Engineer: The target is the coiled coils domain protein from Faustovirus.

Target sequence: MSFINRLPILVDNIRKLNDHINATRAIISDITQQIRDNPDAATELLRDLPVEVATLIEQAKARIEETINAYS

Starting nanobody sequence: QVQLQESGGGLVQPGGSLRLSCIASGRTSSIVALGWFRQVPGKERTFVSGIFVKGGSTYYVNSVKGRFTISRDRAKNTVYLQMNSLKPEDTAVYYCAALTSDSPDFYWGQGTQVTVSS

Predicted structure:
Amino acid sequence: MSFINRLPILVDNIRKLNDHINATRAIISDITQQIRDNPDAATELLRDLPVEVATLIEQAKARIEETINAYS
Amino acid sequence: QVQLQESGGGLVQPGGSLRLSCIASGRTSSIVALGWFRQVPGKERTFVSGIFVKGGSTYYVNSVKGRFTISRDRAKNTVYLQMNSLKPEDTAVYYCAALTSDSPDFYWGQGTQVTVSS
């Protein structure tokens, strides 16, 4: 498959990856602000943080892998 | 395997309010989070708010904090976005999104237009 035929697939995968990155950046920024606004809530906010962030990161990794596999 | 349907968009004056709804159907047990993105023509789609099913944690982009409230009705598989104190910069197509455990792709609704204009 020529590069021209693969370009729409690559652009689409980058757009999907950007959705994940945009959400992750916004959520991390909001967590930082929530802790700044109410430090006593930090323990509860951080209890779920690794799972929520890890889920978004794992989805972004899967998107990267799909992009790589489309060039294989 | 998840279908999403938004409703509640419309035309409103600055300072007004709207309530968006999104009903999820299909393999809803795989949903990890529900949320809202918005998109202005010619720009990338950006995160607005989300709610994670486990724990019920909610998150907001800074520009909407204090004005928008996300909530969920578990019994109806529905997520809501209460939008108060609307500004012209909130004008966009709002998309419901689902993050699931079984796919790297978000599932998306078809979008609902919100227009804030005098």

Analyst: All structures and binding changes here are computed predictions, not measurements.

Engineer: The first step is F52L+L99D+S101I. In the binder, CDR2 Phe52 rests on target Ile27 and Glu52, CDR3 Leu99 lies against target Thr55, Leu56 and Gln59, and Ser101 has no lasting contact. Is this positive, negative or null for affinity?

Analyst: Strongly negative, by prediction, so the start remains the reference. No reliable bound arrangement emerges. Putting a carboxylate against target Leu56 may be costly, but the mutations cannot be judged separately.

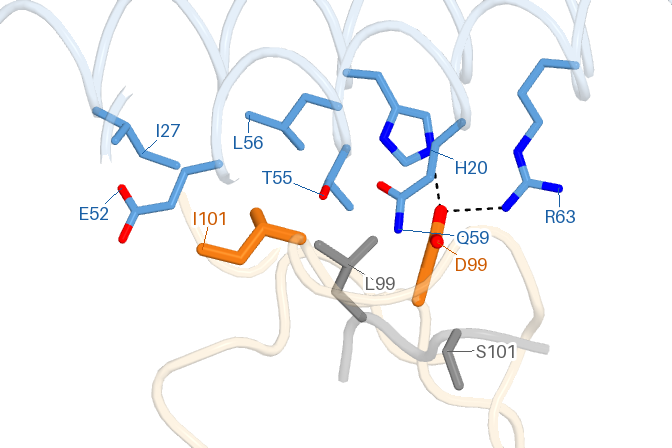
L99D and S101I near target Thr55, Leu56 and Gln59, with old side chains gray, new ones orange and target residues blue. Throughout, dashed lines are the polar contacts of just the one model drawn; some don't hold up in repeat predictions, and the text doesn't count them.

Engineer: Binder Tyr59, in CDR2, covers target Ile27, Asp30 and Ile31 and hydrogen-bonds to Glu52. In CDR3, Pro104 meets target His20 and Ala62, while Asp105 pairs with target Lys16 and Arg63, near Glu66. Does Y59H+P104E+D105N make the binder stickier?

Analyst: Yes, it is predicted to be stickier, and becomes the reference. His59 hydrogen-bonds to target Asp30 instead of Glu52. Glu104 makes a backbone hydrogen bond with target Arg63, though it sits near the like-charged Glu66. Asn105 still reaches target Lys16 and Arg63, without salt bridges. The smaller histidine may fit better, but this step cannot assign credit.

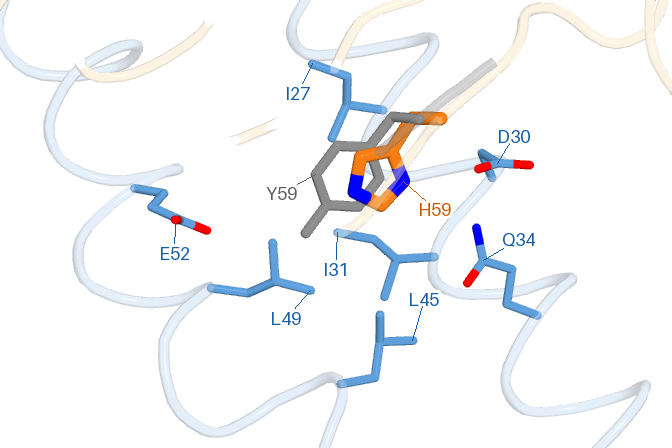
Y59H beside target Ile27, Asp30, Ile31 and Glu52.

Engineer: Binder Val53, in CDR2, only grazes target Glu52. Predict the effect of V53R on complex formation.

Analyst: It is predicted to be about unaffected, so the reference stands. Arg53 also just brushes target Glu52. An opposite charge apparently adds little unless it forms a pair.

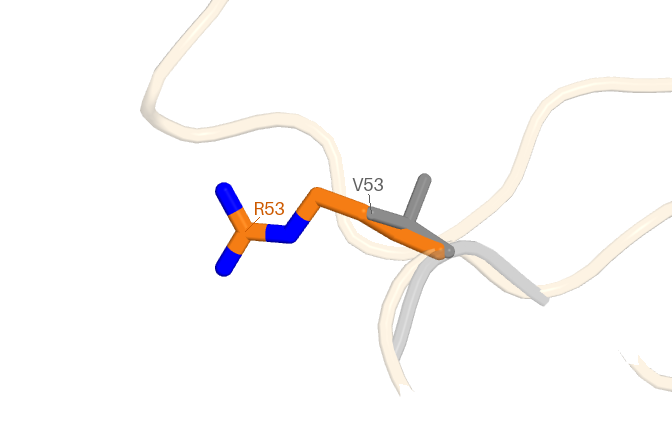
V53R, with no target residue close enough to be drawn.

Engineer: Binder Lys54, in CDR2, forms a salt bridge with target Asp48, and CDR3 Phe106 nestles against target Asp19, His20 and Leu56. Does K54R+F106E tend to improve or spoil binding?

Analyst: It is expected to spoil it, and is dropped. Arg54 keeps the bridge and adds contact with target Val51 and Glu52, but Glu106 only skims the surface. Losing the aromatic packing is the likelier cause.

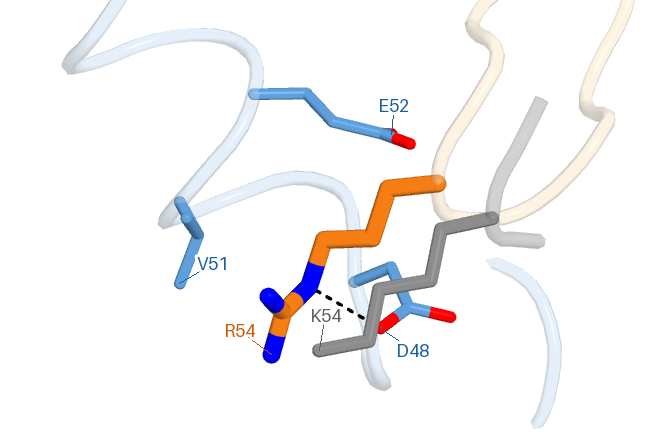
K54R beside target Asp48, Val51 and Glu52.

Engineer: Rate H59R+N105A+F106H for affinity. In the reference, His59 hydrogen-bonds to target Asp30, Asn105 bonds to target Arg63, and Phe106 contacts target Asp19, His20 and Leu56.

Analyst: The prediction is strongly negative, and the reference holds. There is no trustworthy complex to inspect. Arginine may be too long, alanine cannot make the side-chain bond, and histidine is more polar than phenylalanine; any of these could contribute.

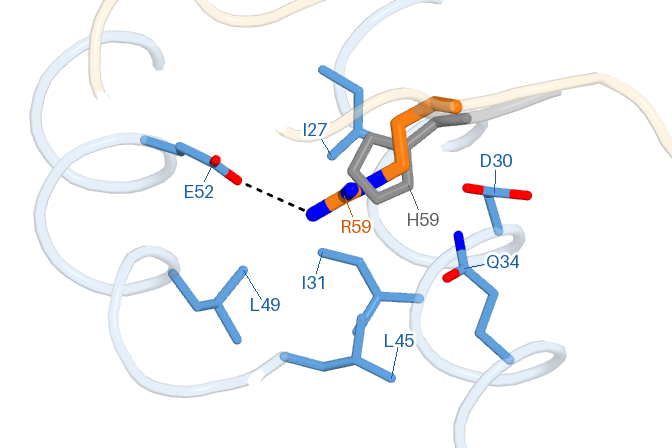
H59R near target Ile27, Asp30 and Ile31.

Engineer: Binder Asn105 leans on target Lys16 and bonds to Arg63. Does the reversion N105D make the binder stickier?

Analyst: No, about equally sticky as modelled, so Asn105 stays. Asp105 forms a salt bridge with target Lys16 but lacks the Arg63 bond, and binder Glu104 leaves target Ala62. The exchanges seem to cancel, suggesting that D105N did not drive the earlier gain.

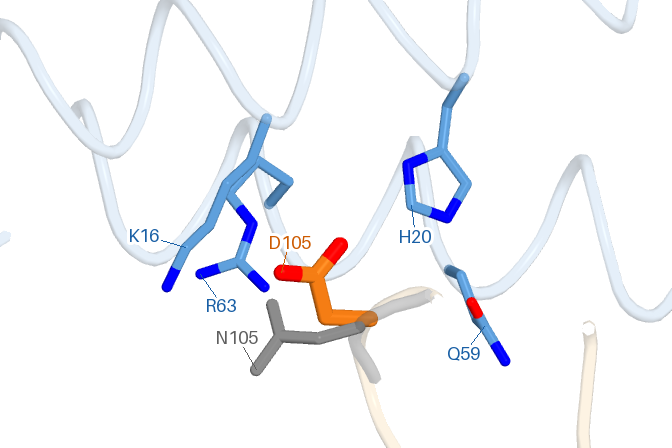
N105D near target Lys16 and Arg63.

Engineer: Binder Phe52 touches target Ile27, Leu49 and Glu52, and Leu99 touches target Thr55 and Leu56. CDR3 Ser103 has a backbone hydrogen bond with target Gln59. What does F52Y+L99F+S103A do to complex formation?

Analyst: It is predicted to be heavily disfavoured, and the reference stays. The binder finds no convincing placement. A rigid ring at binder position 99 might crowd the target helix, although that mutation is not isolated.

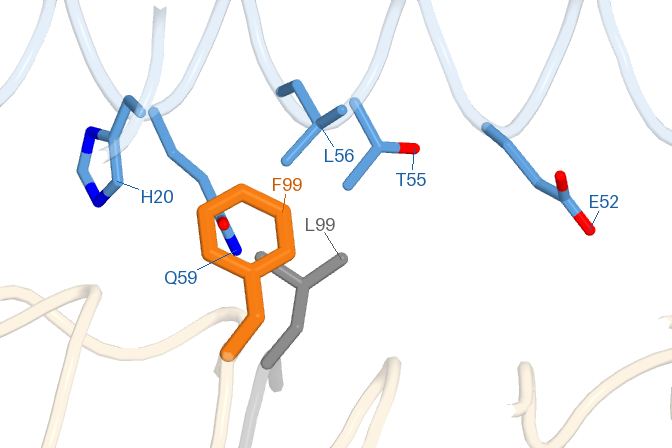
L99F near target Thr55, Leu56 and Gln59.

Engineer: Binder Thr58 in CDR2, and Thr100 and Glu104 in CDR3, make backbone hydrogen bonds with target Gln34, Gln59 and Arg63, respectively. Does T58H+T100Y+E104Q improve or spoil binding?

Analyst: Neither, in the prediction, so it is not kept. Those bonds all persist, plausibly because they depend little on the side chain. Gln104 removes the like charge near target Glu66, while some packing on target Thr55 and Leu56 is lost.

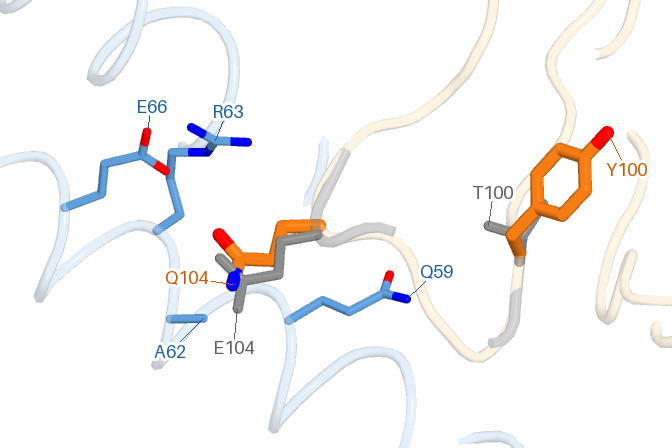
E104Q and T100Y near target Gln59, Ala62, Arg63 and Glu66.

Engineer: Binder Gly55, in CDR2, has a backbone hydrogen bond with target Glu52, and Glu104 meets target Ala62 and Arg63. Is G55A+E104P positive, negative or null for affinity?

Analyst: Most likely null, as computed, leaving the reference in place. Ala55 keeps its bond and reaches target Asp48 and Leu49. Pro104 makes only glancing contact, and binder Lys54 loses its salt bridge. Added CDR2 packing may offset those losses.

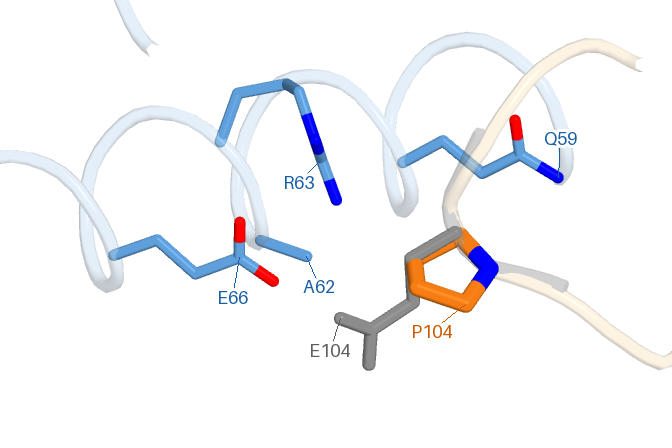
E104P near target Ala62, Arg63 and Glu66.

Engineer: Binder Val32, in CDR1, sits against target Glu52. Does V32I make the binder stickier?

Analyst: Yes, stickier by prediction, and this is the new reference. Ile32 retains target Glu52 and also reaches Thr55. Isoleucine keeps valine's branching and adds a carbon, which probably fills a small gap against the helix.

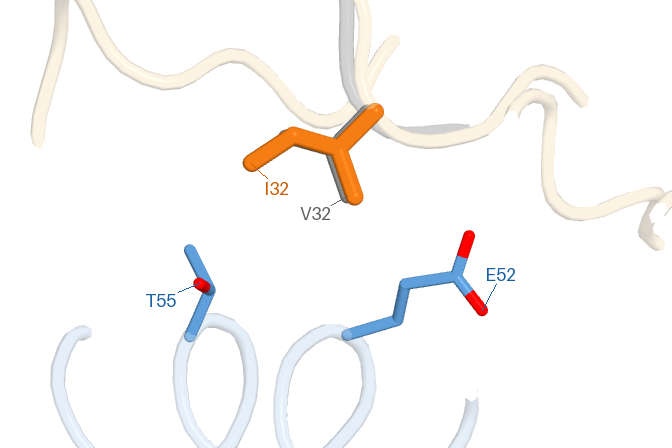
V32I beside target Glu52 and Thr55.

Engineer: Predict complex formation with H59N+L99I+F106T. Binder His59 lies on target Ile27, Asp30 and Ile31, while binder Leu99 and Phe106 share target Leu56.

Analyst: It is predicted to be strongly disfavoured, so none of these is kept. No dependable pose appears. Removing both rings and reshaping the leucine plausibly takes away too much packing.

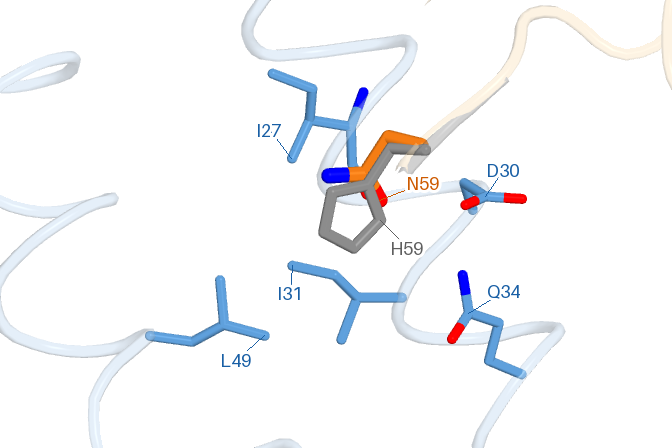
H59N, with the variant laid onto the earlier design's pose, near target Ile27, Asp30 and Ile31.

Engineer: Binder His59 also hydrogen-bonds to target Asp30. Does H59Y alone tend to improve or spoil binding?

Analyst: It is expected to spoil it badly, so His59 stays. Tyr59 bonds to target Glu52 instead, and binder Ile32, Phe37 and Phe52 lose contact with target Glu52, Ala23 and Leu49, respectively. The larger ring may shift how the binder sits. This suggests that histidine contributed to the second step's gain.

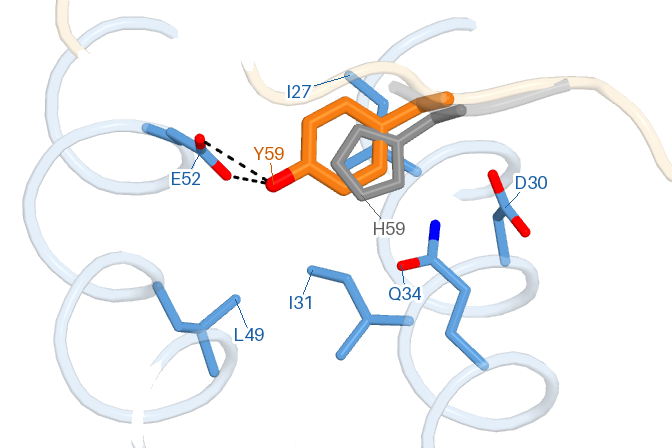
H59Y beside target Ile27, Asp30, Ile31 and Glu52.

Engineer: Binder Ser57, in CDR2, brushes target Leu45 and Leu49. Leu99 contacts target Thr55 and Leu56, and Asn105 contacts target Lys16 and Arg63. Rate S57G+L99Q+N105F for affinity.

Analyst: Strongly negative in the prediction; the reference is unchanged. Gly57 scarcely meets the target, Gln99 trades target Thr55 for Gln59, and Phe105 touches target Lys16 and Arg63 without a hydrogen bond. Swapping polar and nonpolar character at both CDR3 sites may be responsible.

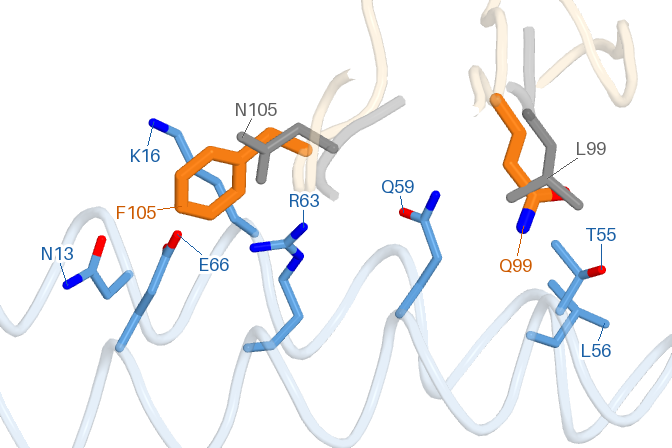
N105F and L99Q near target Lys16, Leu56, Gln59 and Arg63.

Engineer: Binder Phe106 spans target Asp19, His20 and Leu56. Is the binder stickier with F106Y?

Analyst: No, it is predicted to be much less sticky, so Phe106 stays. Tyr106 keeps target Asp19 and His20 but loses Leu56, and CDR2 loses contacts with target Asp48 and Leu49. Only a hydroxyl is added, which suggests a snug site with little tolerance for extra bulk or polarity.

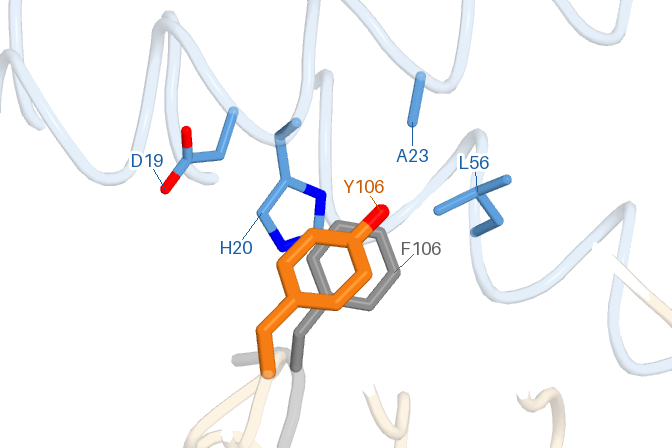
F106Y among target Asp19, His20, Ala23 and Leu56.

Engineer: Binder Phe52 rests on target Ile27, Leu49 and Glu52, while Gly55 now hardly reaches target Asp48 and Glu52. Predict the effect of F52Y+G55K on complex formation.

Analyst: It is predicted to be favoured, and both mutations enter the reference. Tyr52 gives up target Leu49 but hydrogen-bonds to the backbone of Glu52. Lys55 takes over the salt bridge to target Asp48 from binder Lys54. Binder Ser57 and His59 also gain bonds to target Glu52. This polar network may explain the gain, though neither mutation is isolated. Evidently tyrosine at 52 can be accommodated, despite its earlier result alongside L99F+S103A.

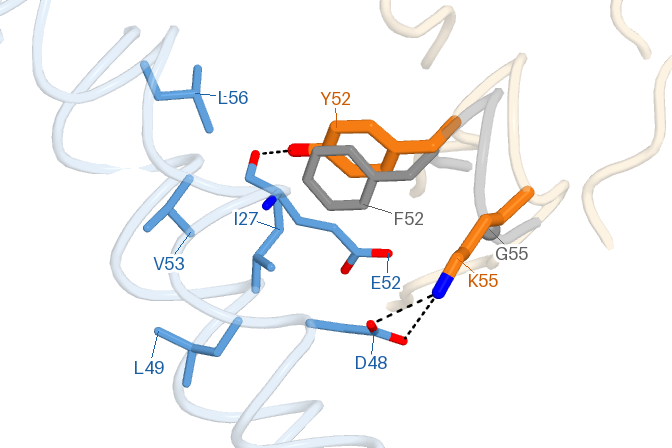
F52Y and G55K near target Ile27, Asp48 and Glu52.

Engineer: Binder Tyr52 now engages target Ile27 and Glu52, and Phe106 still meets target Asp19, His20 and Leu56. Does Y52R+F106E improve or spoil binding?

Analyst: It is computed to spoil it severely, and is discarded. No credible complex results. Both rings give way to charged side chains, which probably suit target Ile27 and Leu56 poorly.

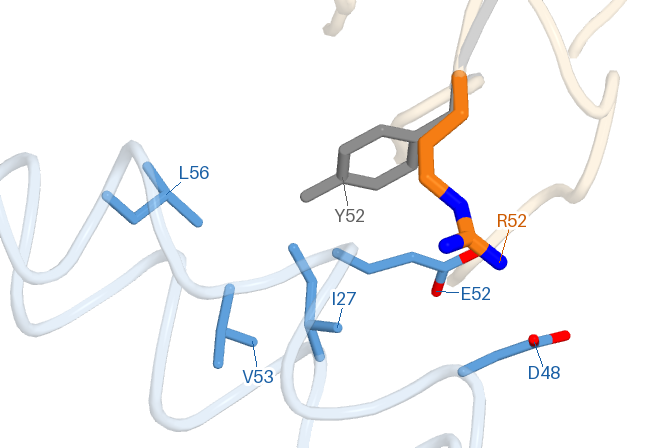
Y52R, with the variant laid onto the earlier design's pose, near target Ile27, Glu52 and Leu56.

Engineer: Binder Ile32 touches target Thr55, while Ser103 and Glu104 make backbone bonds with target Gln59 and Arg63, respectively. How does I32L+S103A+E104L rate for affinity?

Analyst: Strongly negative, as modelled, so the reference holds. Leu32 merely grazes target Glu52, Ala103 has no stable partner, and Leu104 lies on target Leu56. Binder Asn105 loses target Lys16 and Arg63. CDR3 appears displaced, perhaps because the new leucine at 104 prefers a nonpolar patch.

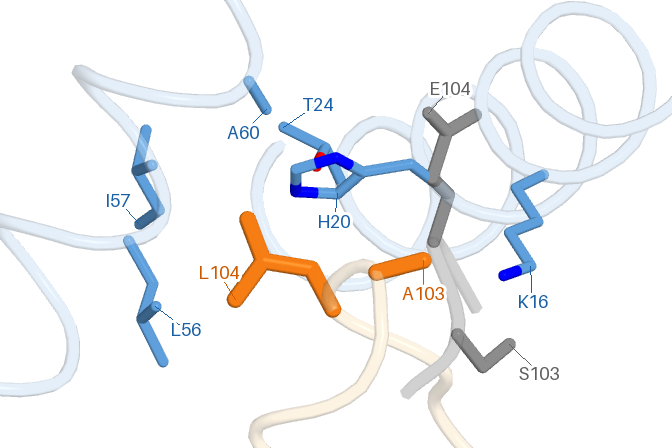
E104L and S103A, with the old binder laid onto the new pose, near target His20, Leu56 and Ala60.

Engineer: Binder Tyr52 bonds to the backbone of target Glu52, and Asn105 bonds to target Arg63. Does Y52F+N105Y make the binder stickier?

Analyst: No, far less sticky by prediction, and neither is kept. Both bonds disappear, although Phe52 keeps its packing and Tyr105 lies against target Lys16 and Arg63 and bonds to Glu66. The missing hydroxyl at 52, the bulk at 105, or both may be the cause.

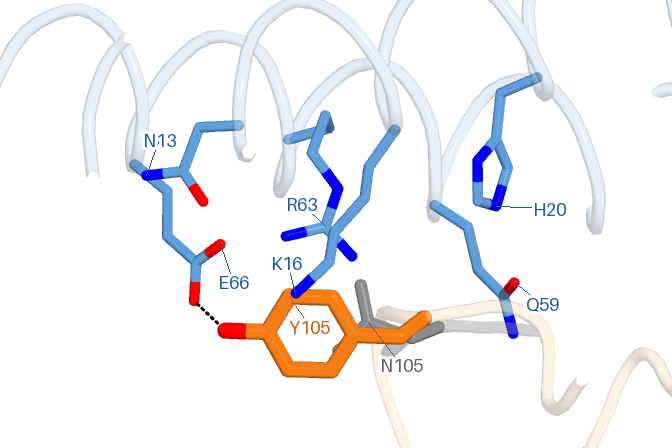
N105Y near target Lys16, Arg63 and Glu66.

Engineer: Binder His59 now hydrogen-bonds to both target Asp30 and Glu52. In this setting, does H59Y improve or spoil binding?

Analyst: It is again predicted to spoil it, though less severely, and His59 stays. Tyr59 packs in the same area but bonds only to target Glu52. Binder Phe47 loses target Ile27, and Glu104 loses its bond with target Arg63. Histidine's compact ring, with its two nitrogens, seems better suited between these carboxylates.

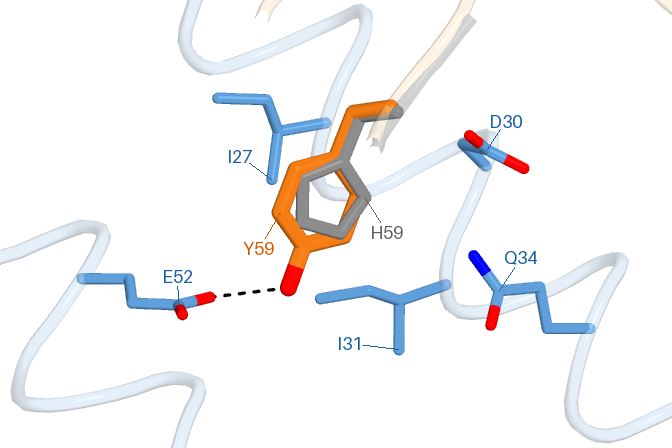
H59Y near target Ile27, Asp30, Ile31 and Glu52.

Engineer: Which design is best overall?

Analyst: The one carrying V32I+F52Y+G55K+Y59H+P104E+D105N. It is predicted to bind far better than the start, with a confidently modelled interface.

Final sequence: QVQLQESGGGLVQPGGSLRLSCIASGRTSSIIALGWFRQVPGKERTFVSGIYVKKGSTHYVNSVKGRFTISRDRAKNTVYLQMNSLKPEDTAVYYCAALTSDSENFYWGQGTQVTVSS

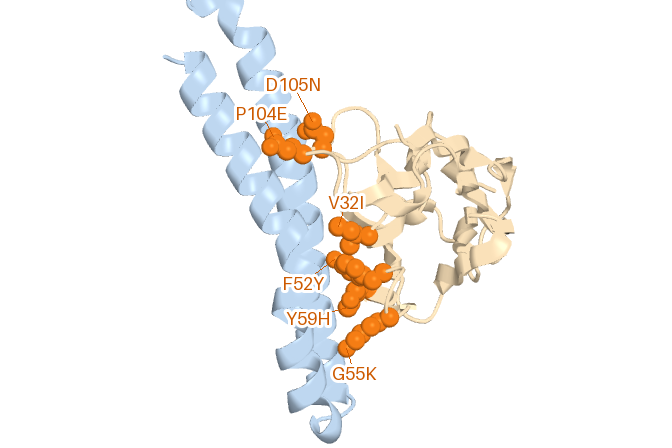
The whole final complex, with the target pale blue, the binder pale orange and side chains that differ from the start as orange spheres.

Engineer: What does this target want from a binder?

Analyst: The predictions favour close packing on its helices, with polar partners for its acidic residues. Binder framework residues Phe37, Arg45, Phe47 and Trp108 cover the target face from Asp19 to Ile27, though no mutation tests them.

Single mutations give the clearest preferences: histidine at binder 59 beside target Asp30, phenylalanine at 106 against target His20 and Leu56, and isoleucine at 32 reaching target Thr55. Binder Tyr52 and Lys55 are favoured together, facing target Glu52 and Asp48. Binder position 105 accepts asparagine or aspartate, and CDR3 backbone bonds with target Gln59 look worth preserving.

The predictions argue against tyrosine at binder 59 or 106. They also discourage replacing Leu99, or placing a charge at 52 or 106, a ring at 105 or alanine at 103, although those warnings rest only on combined mutations.